A tryptophan, the bulkiest of the amino acids, sits on a helix in the binding site of an AraC family transcriptional regulator from Parabacteroides. That protein, or possibly just one domain of it, is the target of an 88-residue minibinder, which a script alters one candidate at a time. All the structures and binding outcomes here are computed, and none has been measured.

Target sequence: MSIRYAKSRLSEEEMERNCEKIQSFLRYSDDYKNPNLCIWDISRATGITPAAISQSLNRFLKQNFFDVVNSRRLEEVKRILLSDNTSSFTIESVASDCGFRSRSTFYTAFNKLEGTSPAKWLKVALKTNKANKQIPPGG

Starting binder: SEEKERTIALLEQLAENLELAHPELRKVKTGKAGNVALSAALHKKYIAEARALAKELGVDVSDLDENDLESIQLMWEKIVNMIDELRQ

Predicted complex (target, then binder):
């Protein structure tokens, strides 16, 4: 038999819980760095069927599976690019280390989620980050 | 409502053909069979049946690339979510 299409209707509370489990898995493991990560890997780790994963992400986050995984990958890319130790790395090498298979896939995902190019984003983010370091915490 | 249930049944068939074309989604009947690559002929058959069902349903499958597993999964997600919306 094929994977079930949620014949029993998922409650809103169950879908919200599913999204929390999926995002927790992506936050607390390095599996997002695997460019071959697929919906079945998350299904095995969370106990949620692939159909329920997709339905929960669509209903609560308005995202498909790849949007959610790429969001986590981009979070890590951005963290690394804002660190003080980037002089030996290109944006493309950081993206590859975070699970993006190609430059094209990375730039498409970055623009979809941030609305601008990685280089332009980084220039602004570094300027903002420098200004925030000159302001005391809490203020 | 009878037309709605027929539409859901056709969408379920469409999703099932995409599952059978995708090694990770196909895992079901025997764990080993789900993990083994299909023959080229079987793969083409499942994709062709999915495209025929999409045409009958009026579902846009222009983005479906049968040689790209991510493309197949994206289309499958679209169909699964159409079923979910119809059952709301």
């Amino acid at each position: 038999m094929s994977i079930r299409y949620a014949k029993s209707r998922l409650s809103e509370e169950e879908m919200e819980r599913n999204c929390e489990k999926i995002q927790s898995f992506l936050r607390y493991s390095d599996d997002y760095k695997n460019p071959n990560l697929c919906i079945w890997d998350i299904s095995r780790a969370t106990g949620i069927t692939p159909a329920a994963i997709s339905q929960s992400l669509n209903r609560f986050l308005k995202q498909n599976f790849f949007d959610v995984v790429n969001s986590r990958r981009l979070e890590e890319v951005k963290r690394i690019l804002l660190s003080d130790n980037t002089s030996s790395f290109t944006i493309e090498s950081v993206a590859s280390d975070c699970g993006f298979r190609s430059r094209s896939t990375f730039y498409t995902a970055f623009n979809k989620l941030e609305g601008t190019s990685p280089a332009k984003w980084l220039k602004v983010a570094l300027k903002t980050n420098k200004a925030n370091k000159q302001i005391p915490p809490g203020g | 409502s009878e037309e709605k249930e027929r539409t859901i049944a056709l969408l379920e068939q469409l999703a099932e053909n995409l599952e059978l074309a995708h090694p990770e989604l196909r895992k079901v009947k025997t764990g080993k069979a789900g993990n083994v690559a299909l023959s080229a002929a079987l793969h083409k058959k499942y994709i062709a049946e999915a495209r025929a069902l999409a045409k009958e349903l009026g579902v846009d499958v222009s983005d479906l690339d049968e040689n790209d597993l991510e493309s197949i999964q994206l289309m499958w997600e679209k169909i699964v979510n159409m079923i979910d919306e119809l059952r709301q």

The tryptophan is the target's Trp40. In the starting model, the binder's first helix reaches it, along with Tyr5 and Cys38, while the third helix runs from the target's Phe66 past Ser54 to Arg59. Each candidate is built on and compared with the template, meaning the best design so far.

The first candidate has lysine in place of Ala15 and alanine in place of Asp84, and its predicted affinity is lower. Ala15 only grazes the target's Tyr5, and the lysine finds no lasting partner. Ala84 still lies against the target's Gln55, but trades a salt bridge with Arg59 for a backbone hydrogen bond. The missing charge is a plausible cause, though either substitution could contribute.

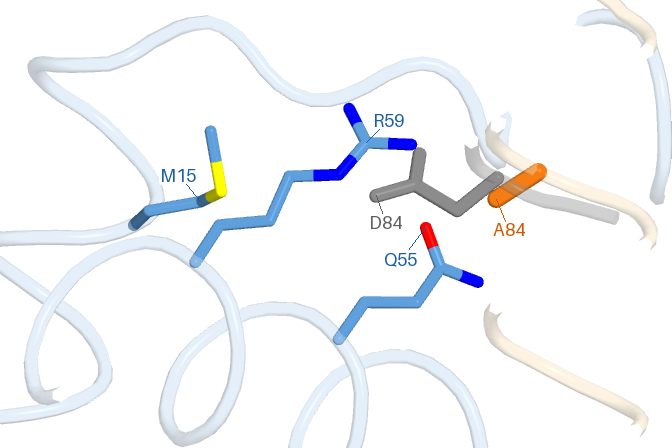
Alanine in place of Asp84 near the target's Gln55 and Arg59, with the old side chain gray, the new one orange and target residues blue. Here and below, any dashes link polar atoms that lie close in one sampled model; some don't hold up in repeat predictions, and the text doesn't count them.

With glutamine in place of Glu12 and glutamate in place of Asp84, predicted affinity is far lower. Gln12 rests on the target's Tyr5 as before. Glu84 keeps the negative charge yet loses the bridge to Arg59, suggesting that side-chain length matters too.

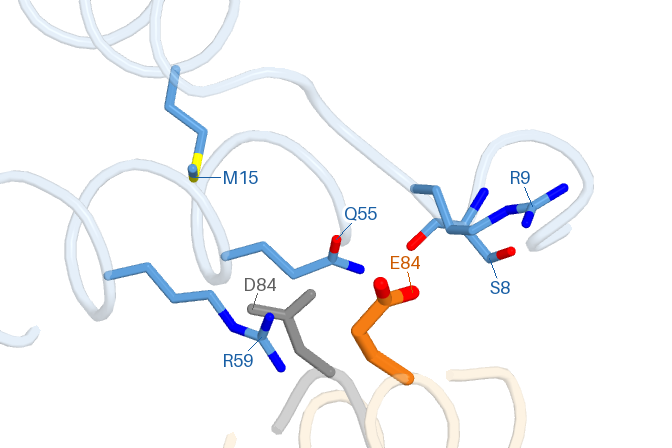
Glutamate in place of Asp84, with the target's Arg9, Gln55 and Arg59.

Glutamine in place of Glu12, now paired with methionine in place of Gln73, also gives a much lower predicted affinity. The original residues lie against the target's Tyr5 and its Ile39 and Phe66, respectively. This complex cannot be modelled reliably, so there are no new contacts to interpret.

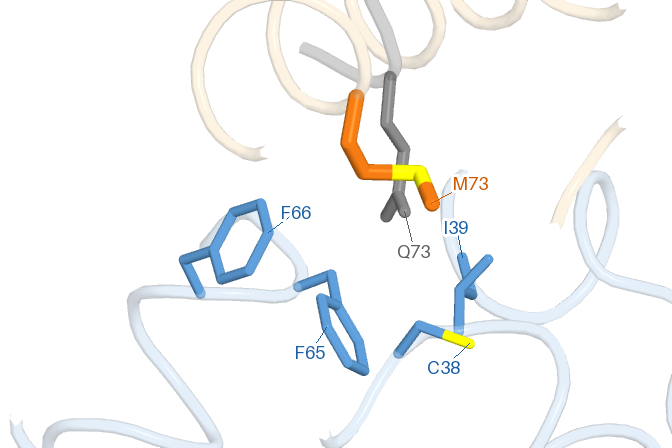
Methionine in place of Gln73, with the target's Ile39, Phe65 and Phe66.

Next come tyrosine in place of Lys29 and valine in place of Leu86. Predicted affinity is higher, and this becomes the template. Neither old residue holds on to the target, nor does Val86, but Tyr29 offers the target's Arg4 both a ring to lean on and a hydrogen bond. The binder's Asn81 also gains a hydrogen bond to Asn58. Either substitution may be responsible.

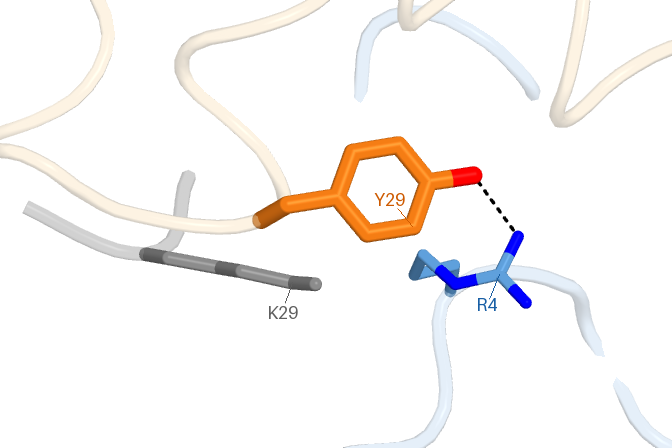
Tyrosine in place of Lys29 beside the target's Arg4, with the old binder laid onto the new pose.

Lysine in place of Glu24, with tryptophan in place of Tyr29, lowers predicted affinity. Lys24 gains a salt bridge to the target's Asp41 but drops a backbone hydrogen bond to Trp40. Trp29 covers Arg4 without the tyrosine's hydrogen bond, and the binder's Asn81 loses its bond to Asn58. These losses may outweigh the new charge pair.

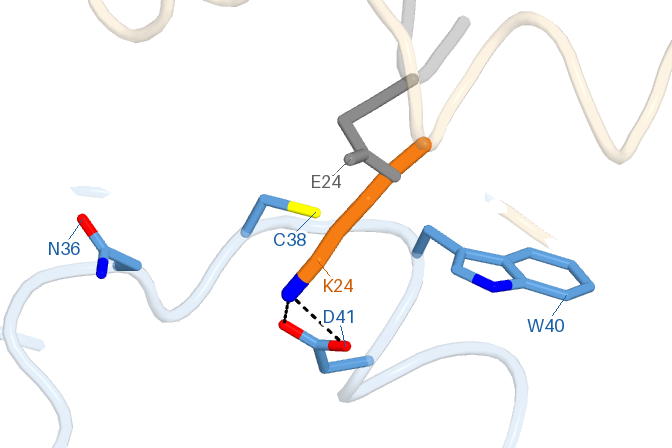
Lysine in place of Glu24, with the target's Cys38, Trp40 and Asp41.

A candidate with glutamate in place of Lys32 and glutamine in place of Arg87 has higher predicted affinity and takes over as the template. On a binder loop, the previously unengaged position 32 now forms a salt bridge with the target's Arg44. Gln87 keeps the arginine's hydrogen bond to the backbone of the target's Ala6 and stays against Ser8 and Arg9, though it leaves Lys7. Both substitutions remove positive charge near target arginines, which may be why the pair helps.

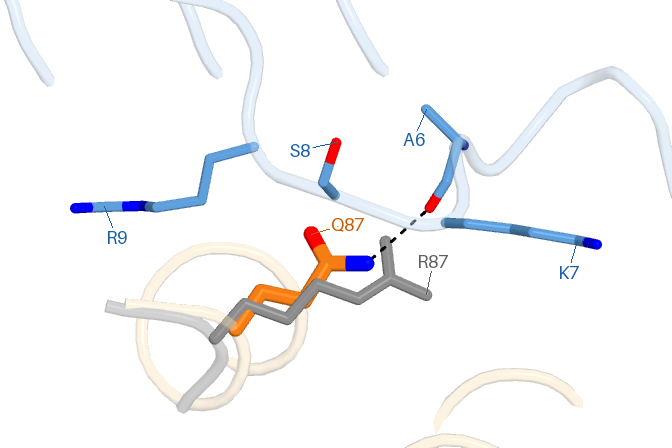
Glutamine in place of Arg87, along the target's Ala6, Lys7, Ser8 and Arg9.

Methionine in place of Pro23, on its own, raises predicted affinity and is carried forward. Neither residue makes steady contact with the target, but the neighbors rearrange. The binder's Glu19 moves its hydrogen bond from Tyr5 to Trp40, and His22 settles against Cys38, while Glu24 and Lys27 let go. Proline disrupts helical hydrogen bonding, so removing it probably lets the first helix sit differently.

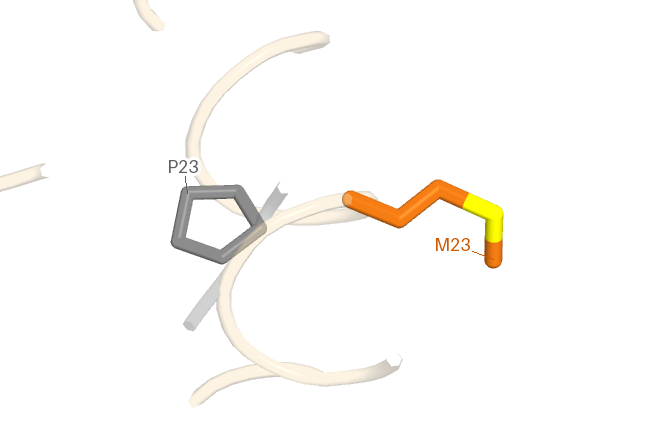
Methionine in place of Pro23, with no target residue close enough to draw.

Phenylalanine in place of His22 and lysine in place of Tyr29 leave predicted affinity about the same, so the template stands. Phe22 covers the target's Cys38 and Trp40 just as histidine does, suggesting that either flat ring serves. Tyr29 has already lost its hold on Arg4 in this template, and lysine makes no steady contact either.

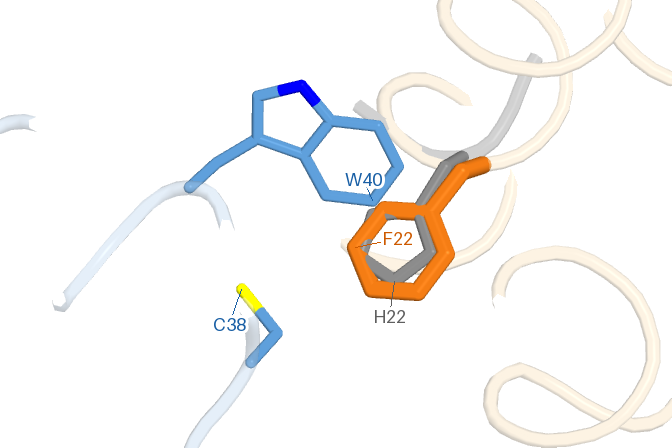
Phenylalanine in place of His22, beside the target's Cys38 and Trp40.

With alanine in place of Glu5 and aspartate in place of Glu70, predicted affinity is essentially unchanged. The binder's position 5 is uninvolved before and after. Asp70 stays against the target's Phe66 and adds a salt bridge to Arg101, which brings the pair no evident gain.

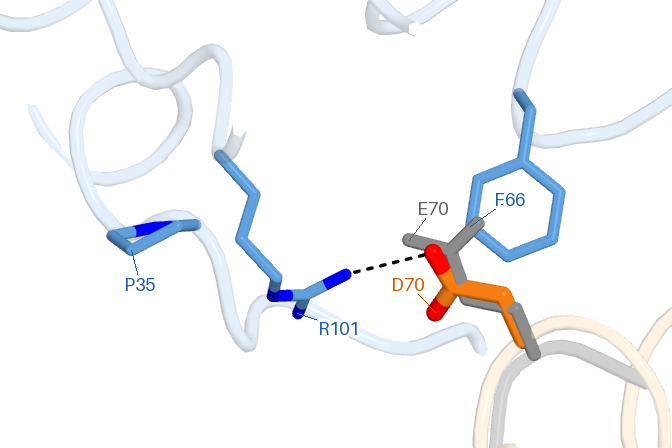
Aspartate in place of Glu70, with the target's Pro35, Phe66 and Arg101.

Valine in place of Glu70 likewise makes little difference to predicted affinity. It too rests on the target's Phe66, so this contact appears not to need an acid.

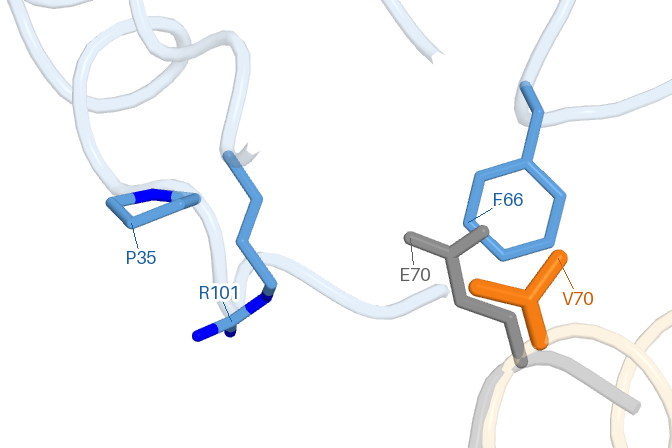
Valine in place of Glu70, with the target's Pro35, Phe66 and Arg101.

Predicted affinity also holds level with arginine in place of Glu85. Neither side chain on this part of the third helix engages the target steadily, which may explain why a charge reversal is tolerated.

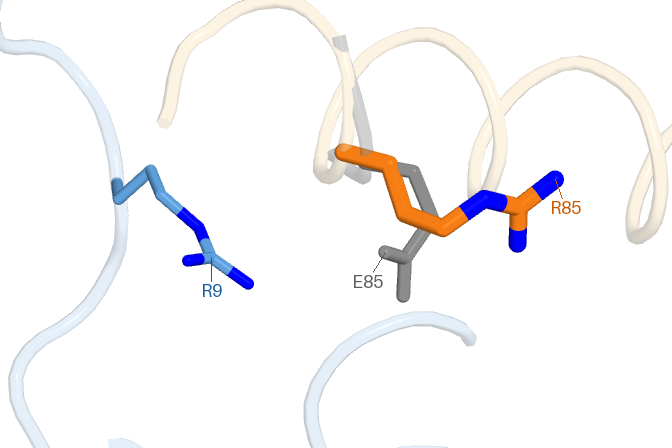
Arginine in place of Glu85, near the target's Arg9.

Methionine in place of His22, together with glycine in place of Asp84, sends predicted affinity far lower. Met22 preserves the contacts with the target's Cys38 and Trp40. Asp84, however, bridges both Arg9 and Arg59 in the template, whereas glycine merely brushes Gln55 and tends to loosen helices. Position 84 is the likelier cause, although it is never changed alone.

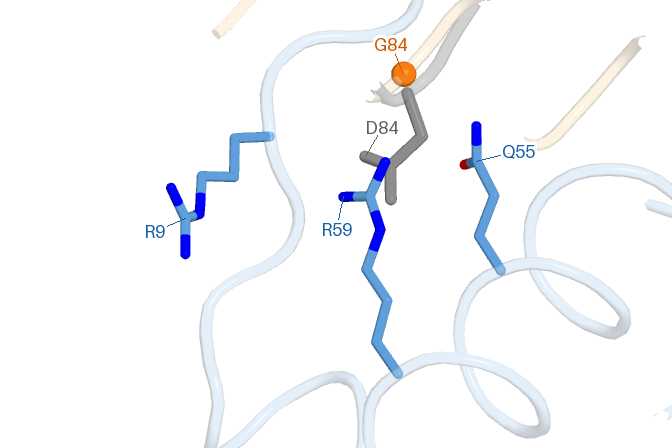
Glycine in place of Asp84, with the target's Arg9, Gln55 and Arg59.

Another candidate carries phenylalanine in place of Gln73 and glutamine in place of Asn81, and its predicted affinity is much lower. Phe73 adds contact with the target's Phe65, but cannot make glutamine's hydrogen bond to the Ile39 backbone. Asn81 bonds to the target's Ser54 and Asn58, while the longer Gln81 finds no stable partner. Extra nonpolar contact seems a poor trade for well-placed amides.

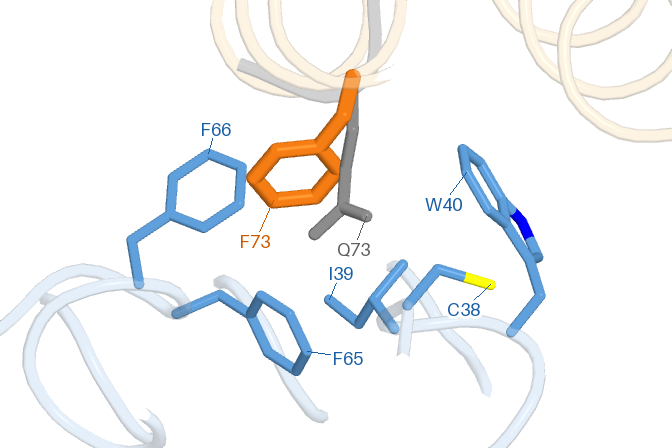
Phenylalanine in place of Gln73, among the target's Ile39, Trp40, Phe65 and Phe66.

Aspartate in place of Glu19 and leucine in place of His22 lower predicted affinity sharply. Asp19 still touches the target's Trp40 but loses the hydrogen bond, perhaps for lack of reach. Leu22 leaves Cys38 and hardly meets Trp40, so both substitutions loosen the fit around the tryptophan.

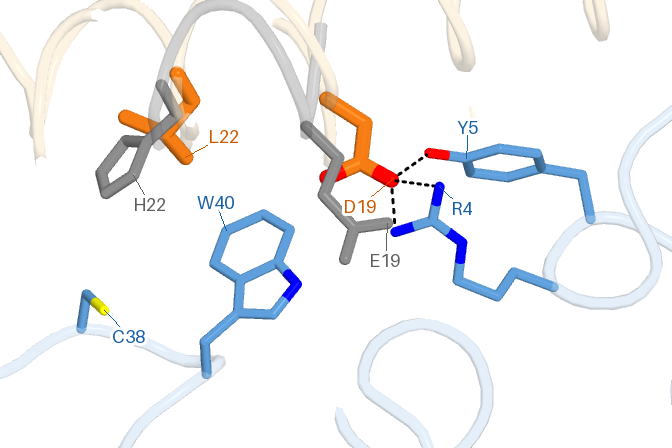
Aspartate in place of Glu19 and leucine in place of His22, with the target's Tyr5, Cys38 and Trp40.

With valine in place of Glu19 and glutamate in place of Gln73, predicted affinity is again far lower. Valine touches the target's Trp40 but cannot hydrogen bond to it. Glu73 keeps the bond to the Ile39 backbone and widens its contacts, yet puts a charge in largely nonpolar surroundings, which may be costly. The binder's Asn81 also loses its bond to Ser54.

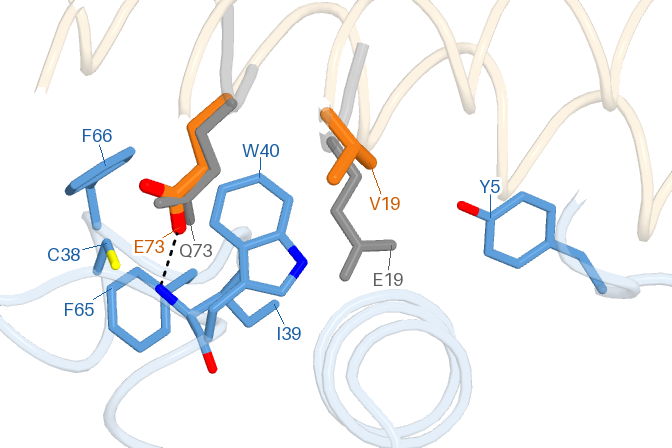
Glutamate in place of Gln73 and valine in place of Glu19, with the target's Ile39, Trp40 and Phe66.

Aspartate in place of Glu5, combined with lysine in place of Glu70, gives lower predicted affinity. The binder's position 5 remains unengaged, and Lys70 still lies on the target's Phe66. Further along the third helix, Trp76, Glu77 and Val80 each lose contact with a target partner. Repulsion between the lysine and the target's Arg101 could be the trigger.

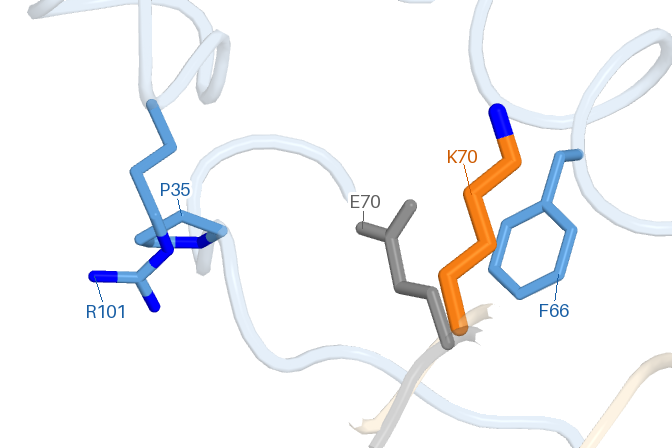
Lysine in place of Glu70, with the target's Pro35, Phe66 and Arg101.

Aspartate in place of Glu5, by itself, leaves predicted affinity about where it was. Neither acid holds the target, which points to Lys70 as the source of the previous candidate's decline.

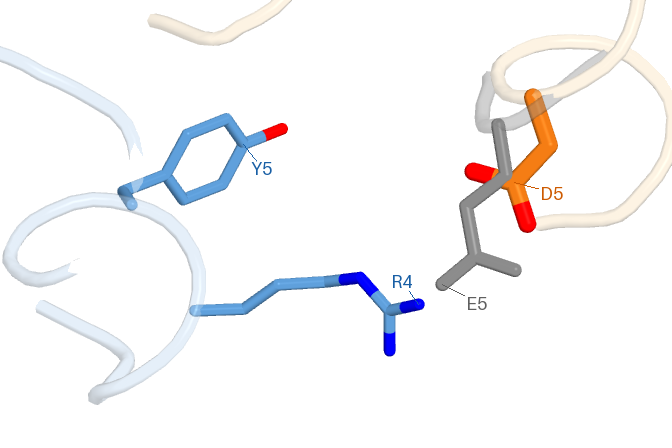
Aspartate in place of Glu5, with the target's Arg4 and Tyr5.

The best design overall is the template carrying Met23, Tyr29, Glu32, Val86 and Gln87. Its interface is modelled with confidence, and its predicted affinity is far higher than the starting binder's.

Final binder: SEEKERTIALLEQLAENLELAHMELRKVYTGEAGNVALSAALHKKYIAEARALAKELGVDVSDLDENDLESIQLMWEKIVNMIDEVQQ

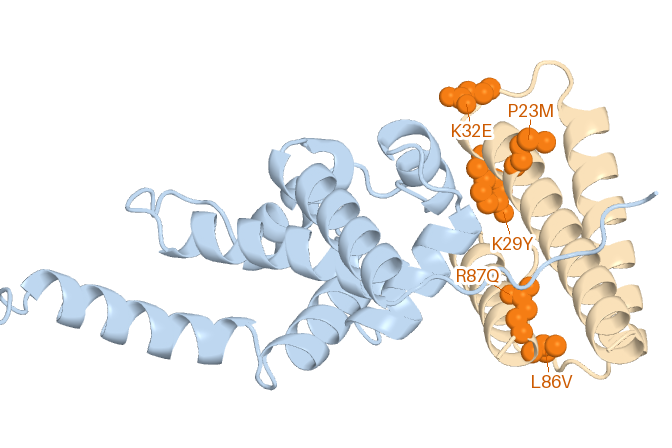
The final complex, with the target pale blue, the binder pale orange and side chains that differ from the start as orange spheres.

The predictions favor a binder whose third helix carries most of the interface. Its Trp76 lies across the target's Ile39, Trp40, Pro50 and Ala51, Leu74 meets Phe66, and Glu77 bonds to Ser54 and the Phe65 backbone, though none of these binder residues is varied. Paired substitutions suggest keeping a neutral amide at 73 for the Ile39 backbone, a short amide at 81 for Ser54 and Asn58, and a short acid at 84 for Arg9 and Arg59.

On the first helix, the models favor a glutamate at 19 that reaches the target's Trp40, a flat ring at 22, and methionine over proline at 23. Tyr29 and Glu32 arrive in improved candidates but make no steady contact in the final model, so their value is less certain. Position 70 accepts an acid or valine, while lysine there is best avoided, as is changing the length of the polar side chains at 19, 81 and 84.